Client: The target is cytochrome c6 from Methylococcales.

Its sequence: MKKIISVVSLTLIGFTSYSMAADADKGEKIFTANCTGCHAKGMNHIAEGKSLSQEDLKINNRHSSAAIVDLITNGKSPMPAFGKSGAISTSDIENVAAYVLKKADAGW

The starting minibinder: SRRDRREFKELLMQIHYYMALVANGKATRRDIRELKRLLRQFRRVVRRMRRKSRSRRKKAALQDVIEWTNRVLGQL

Consultant: Every structure and outcome here is a computed prediction about the interface, not a laboratory measurement.

Client: Is there any binding penalty from the first step, Ala61Lys in the binder?

Consultant: Yes, a penalty is predicted. Ala61, on the binder's third helix, nestles against the target's Ala40, Lys41 and Met43. With lysine, the binder cannot be placed reliably. A long, positive side chain probably fits poorly in that small space beside a target lysine. The starting design remains the reference, the best so far, on which each edit is made and judged.

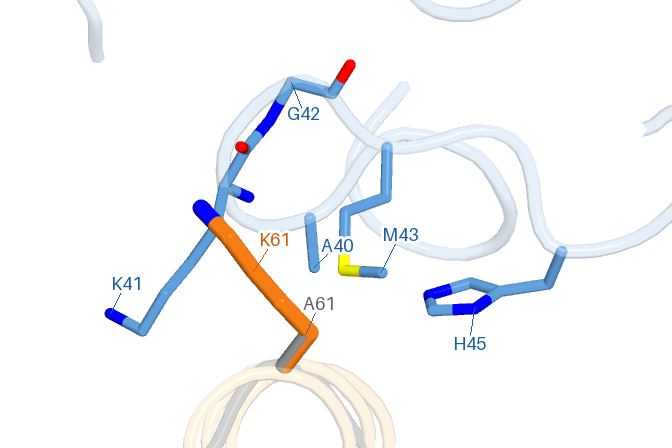
Ala61Lys laid onto the earlier pose near target Ala40, Lys41 and Met43, with the old side chain gray, the new one orange and target residues blue. Dashes in these pictures mark polar contacts in a single prediction; some don't hold up in repeat predictions, and the text doesn't count them.

Client: Is binding diminished in the Phe8Met variant?

Consultant: No, it is predicted to be enhanced, and this becomes the reference. On the first helix, Phe8 touches the target's Cys38, His45 and Ile46, while methionine keeps only His45. The binder's Leu12 also shifts from target Cys38 to Ile46. A flexible side chain may let the helix settle more comfortably than a rigid ring does, but the contacts alone don't explain the gain.

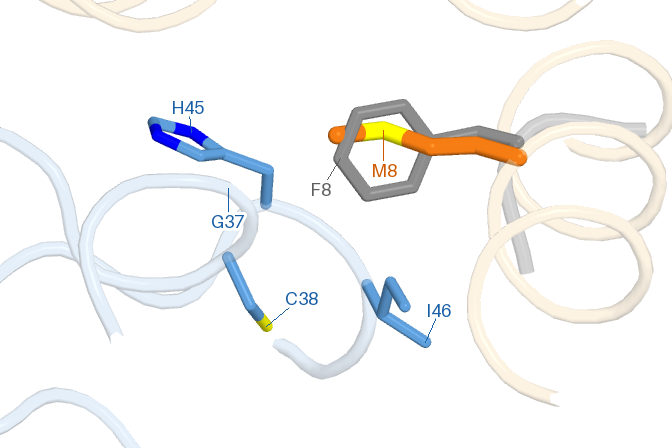
Phe8Met with target Cys38, His45 and Ile46.

Client: What's the binding verdict on Arg5Ser?

Consultant: Unfavorable: much weaker predicted binding, so Arg5 stays. This first-helix arginine lies against the target's Ile46. Serine instead hydrogen-bonds to the backbone of target His45, and the binder's His16 loses touch with target Phe82. The new bond apparently cannot replace what a long side chain supplies.

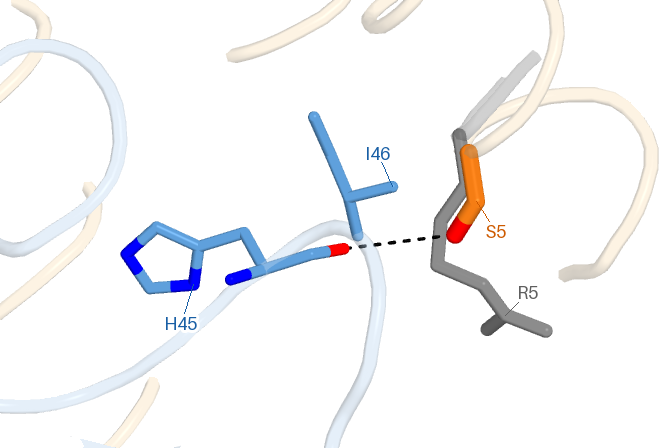
Arg5Ser beside target His45 and Ile46.

Client: Does His16Phe carry a penalty?

Consultant: Yes, modelled binding is weaker, and the edit is dropped. His16, midway along the first helix, meets the target's Pro80 and Phe82, whereas phenylalanine meets only Pro80. The binder's Ala23 also parts from target Ala87, and its Asn24 loses a hydrogen bond to the backbone of target Ser85. The larger, nonpolar ring may nudge this end of the helix away.

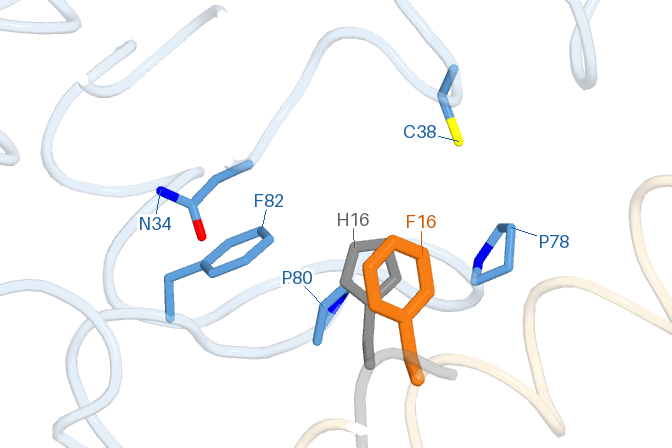
His16Phe near target Pro78, Pro80 and Phe82.

Client: Is binding diminished with His16Ile?

Consultant: Yes, greatly, according to the prediction, so His16 is retained. Where histidine rests on the target's Pro80 and Phe82, isoleucine yields no dependable binding arrangement. Taken with phenylalanine, this suggests that the site suits a compact, polar ring and that hydrophobicity alone is insufficient.

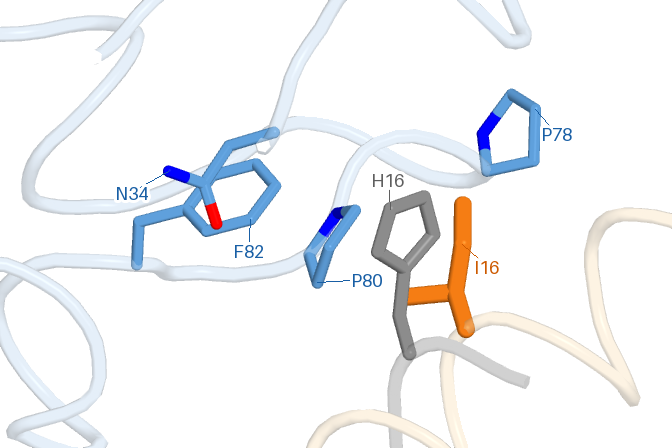
His16Ile with target Asn34, Pro80 and Phe82.

Client: What's the verdict on Ala61Ser?

Consultant: Favorable: stronger predicted binding, and a new reference. Serine keeps alanine's contacts with the target's Ala40 and Lys41, reaches Met43, and hydrogen-bonds to both His45 and the Ala40 backbone. Its hydroxyl adds polar bonding with little bulk, which seems to outweigh a lost hydrogen bond from binder Arg57 to the backbone of target Lys41.

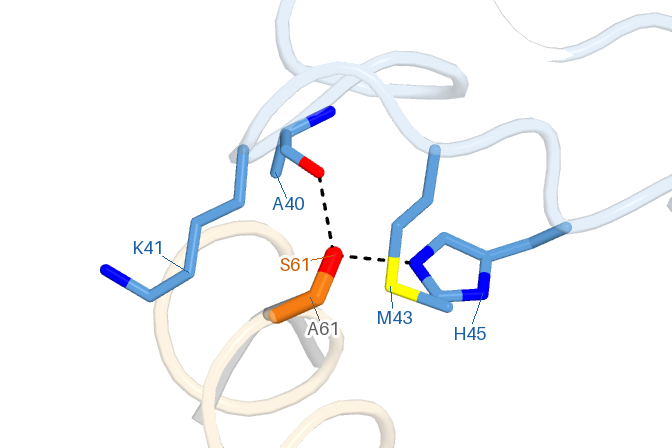
Ala61Ser among target Ala40, Lys41, Met43 and His45.

Client: Any binding penalty from Lys58Tyr?

Consultant: Yes, one is expected, so the reference stands. Lys58, on the third helix, lies along the target's Met43 and forms a salt bridge with its Glu48. Tyrosine trades both for contact with target His45, and binder Trp68 loses its hydrogen bond to the backbone of target Thr32. The stiff ring may be unable to follow Met43 as a flexible chain can.

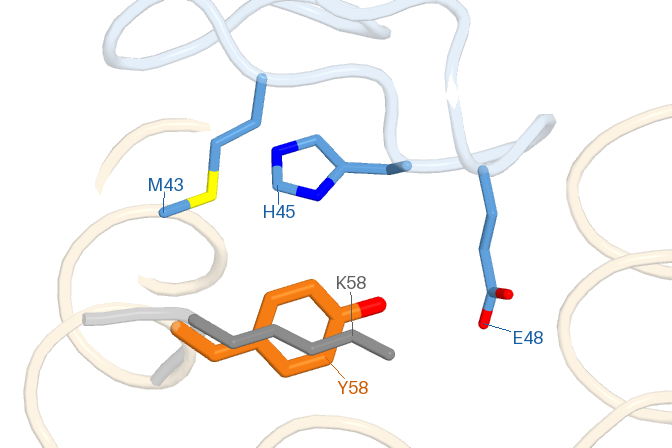
Lys58Tyr near target Met43, His45 and Glu48.

Client: Does Ser61Thr diminish binding?

Consultant: Yes, computed binding falls sharply, and Ser61 stays. Serine bonds to the target's Ala40 and His45, but the threonine variant has no trustworthy placement. Since threonine also offers a hydroxyl, its extra methyl group is the likely trouble, pointing to a very tight space.

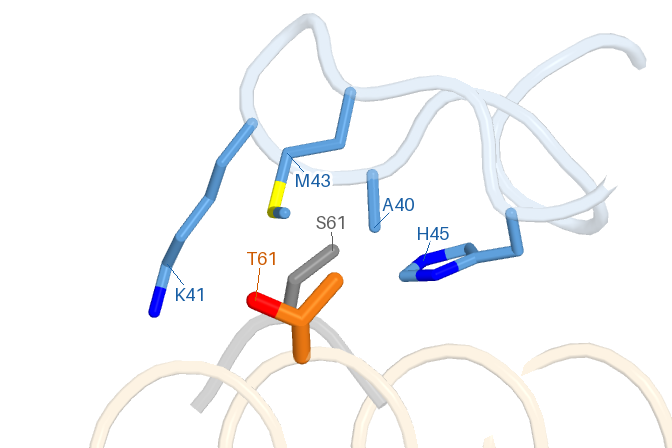
Ser61Thr with target Ala40, Lys41, Met43 and His45.

Client: And the verdict on Ser61Lys?

Consultant: Unfavorable: far weaker predicted binding, so it is discarded. Serine's snug fit against the target's Ala40, Lys41 and Met43 gives way to an uncertain pose. Lysine removes the hydroxyl and probably overfills the site, as it seems to when replacing alanine.

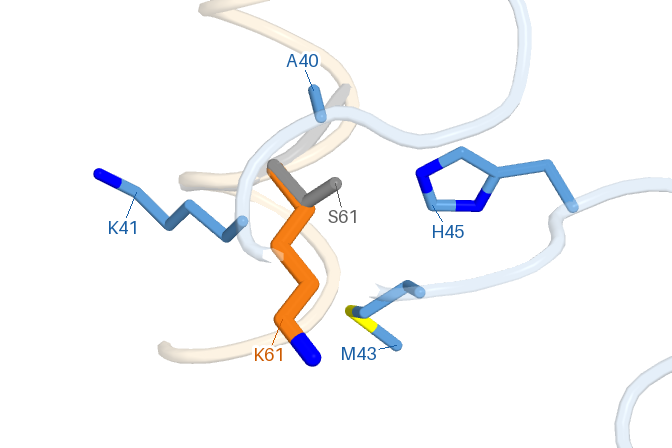
Ser61Lys laid onto the earlier pose beside target Ala40, Lys41, Met43 and His45.

Client: Is there a penalty for Lys58Met?

Consultant: None is predicted, and no bonus either, so the reference keeps Lys58. Methionine preserves the contact with target Met43 but gives up the salt bridge to Glu48, and binder Trp68 again loses its bond to target Thr32. Tyrosine shares those losses, so its penalty more plausibly comes from its bulk or from leaving Met43.

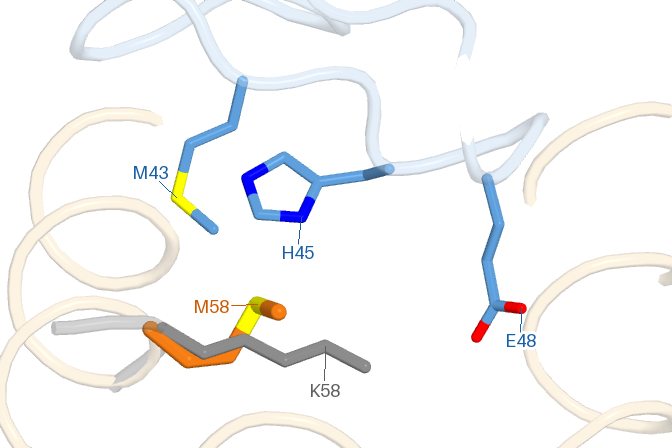
Lys58Met beside target Met43, His45 and Glu48.

Client: Is binding diminished in the Phe42His variant?

Consultant: No, modelled binding is essentially unchanged, and the edit is not carried forward. Phe42, on the binder's second helix, leans on the target's Gly37, which histidine only grazes. Binder Arg57 regains its bond to target Lys41, while binder Trp68 loses its bond to target Thr32. Either these changes offset one another or the ring's contact matters little.

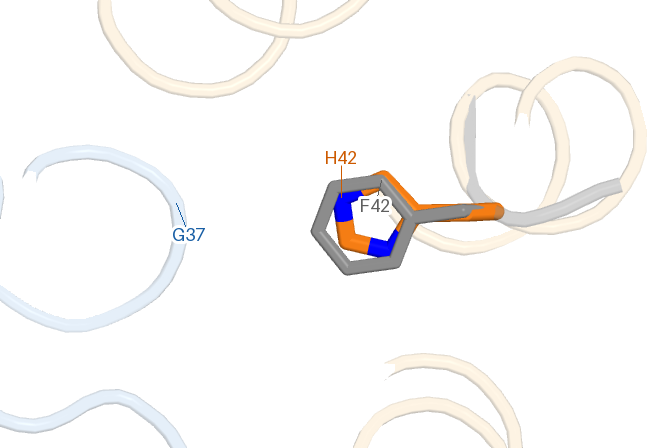
Phe42His near target Gly37.

Client: What's the binding verdict on Ser61Leu?

Consultant: Unfavorable: predicted binding is much weaker, and serine remains. Leucine cannot supply serine's side-chain hydrogen bonds to the target's Ala40 and His45, and no convincing pose emerges. Polar, charged and hydrophobic residues larger than serine all fare poorly here, so size is the likeliest constraint.

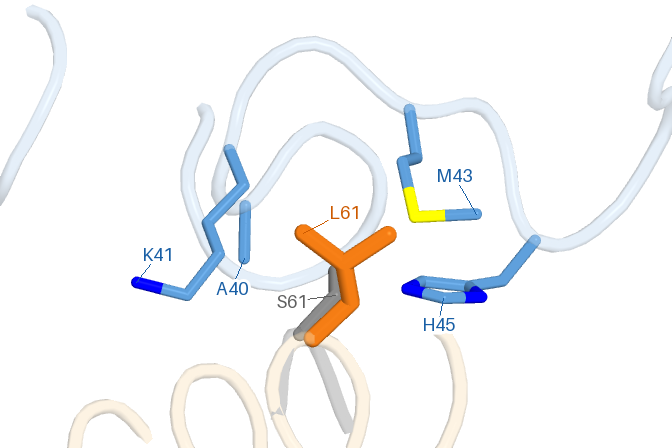
Ser61Leu laid onto the earlier pose among target Ala40, Lys41, Met43 and His45.

Client: Any penalty from Arg5Lys?

Consultant: Neither a penalty nor a bonus is expected, so Arg5 stays. Lysine exchanges arginine's contact with the target's Ile46 for a salt bridge with its Glu48. Given the result with serine, a long, positive side chain appears useful here, whichever partner it finds.

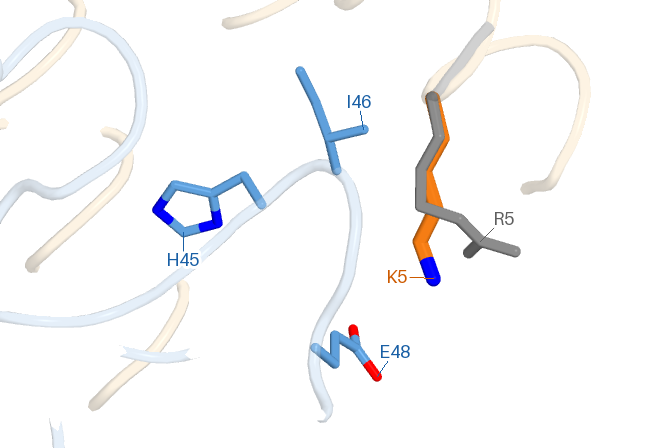
Arg5Lys with target His45, Ile46 and Glu48.

Client: Is binding diminished by Met19Arg?

Consultant: No, the prediction is enhanced binding, making this the reference. Met19, on the first helix, hardly reaches the target's Ala33, while arginine hydrogen-bonds to that residue's backbone. Its length and hydrogen-donating tip probably turn a marginal contact into a useful one.

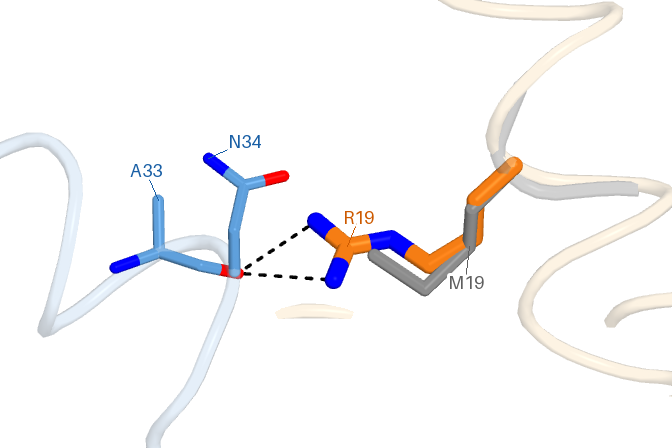
Met19Arg beside target Ala33 and Asn34.

Client: What's the verdict on Leu62Gln?

Consultant: Unfavorable: far weaker computed binding, so Leu62 is kept. At this third-helix position, both residues touch the target's His45, and the variant even gains a salt bridge from binder Lys58 to target Glu48. The contacts don't account for the drop. One possibility is the cost of partly burying a polar amide in leucine's place.

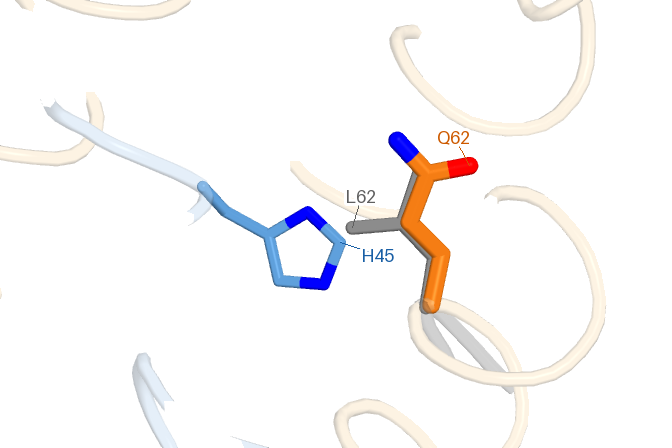
Leu62Gln next to target His45.

Client: Does Met13Trp bring a penalty?

Consultant: None is predicted, nor any gain, and the reference holds. Met13, on the first helix, rests on the target's Pro78, and tryptophan extends to Pro80 as well. Binder Met8 also picks up target Ile46, and binder His16 hydrogen-bonds to target Ser85. There seems to be room for bulk here, but extra contacts need not mean a better interface.

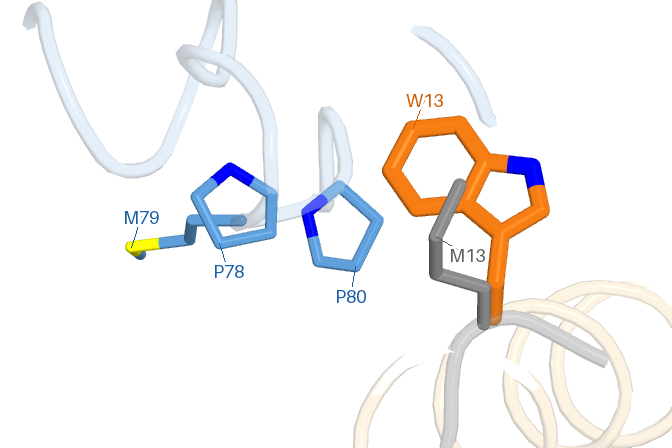
Met13Trp with target Pro78, Met79 and Pro80.

Client: Which design comes out best overall?

Consultant: The one carrying Phe8Met, Met19Arg and Ala61Ser. It is predicted to bind far better than the start, with a confidently modelled interface.

Its sequence: SRRDRREMKELLMQIHYYRALVANGKATRRDIRELKRLLRQFRRVVRRMRRKSRSRRKKASLQDVIEWTNRVLGQL

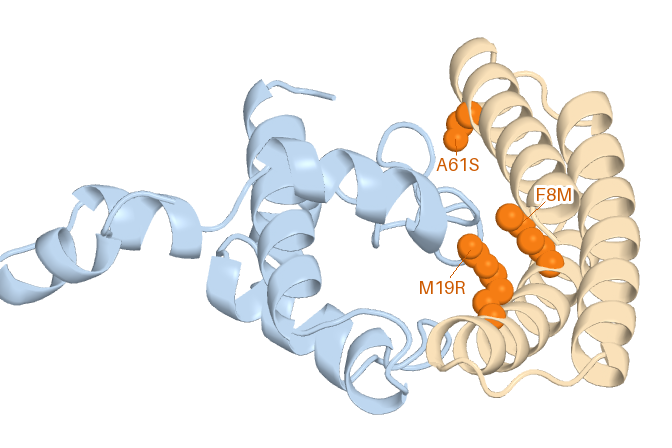
The whole final complex, with the target pale blue, the binder pale orange and the side chains from Phe8Met, Met19Arg and Ala61Ser as orange spheres.

Client: So what does this target want from a binder?

Consultant: The predictions favor the binder's first and third helices lying against the target's loops, combining nonpolar packing with hydrogen bonds to its backbone. On the first helix, they prefer a long, positive residue at 5, methionine over phenylalanine at 8, histidine at 16 against target Pro80 and Phe82, and arginine at 19 to reach target Ala33.

On the third helix, they favor a flexible chain at 58 along target Met43, serine at 61 bonding to target Ala40 and His45, and nonpolar leucine at 62. Binder Asp64 pairs with target Lys41, and binder Leu12, Val65 and Trp68 gather around target Gly37, though no edit tests these.

Positions 13 and 42 tolerate the replacements tried, without benefit. The predictions argue against shortening 5 to serine, a hydrophobic replacement at 16, tyrosine at 58, glutamine at 62 and, most consistently, anything larger than serine at 61.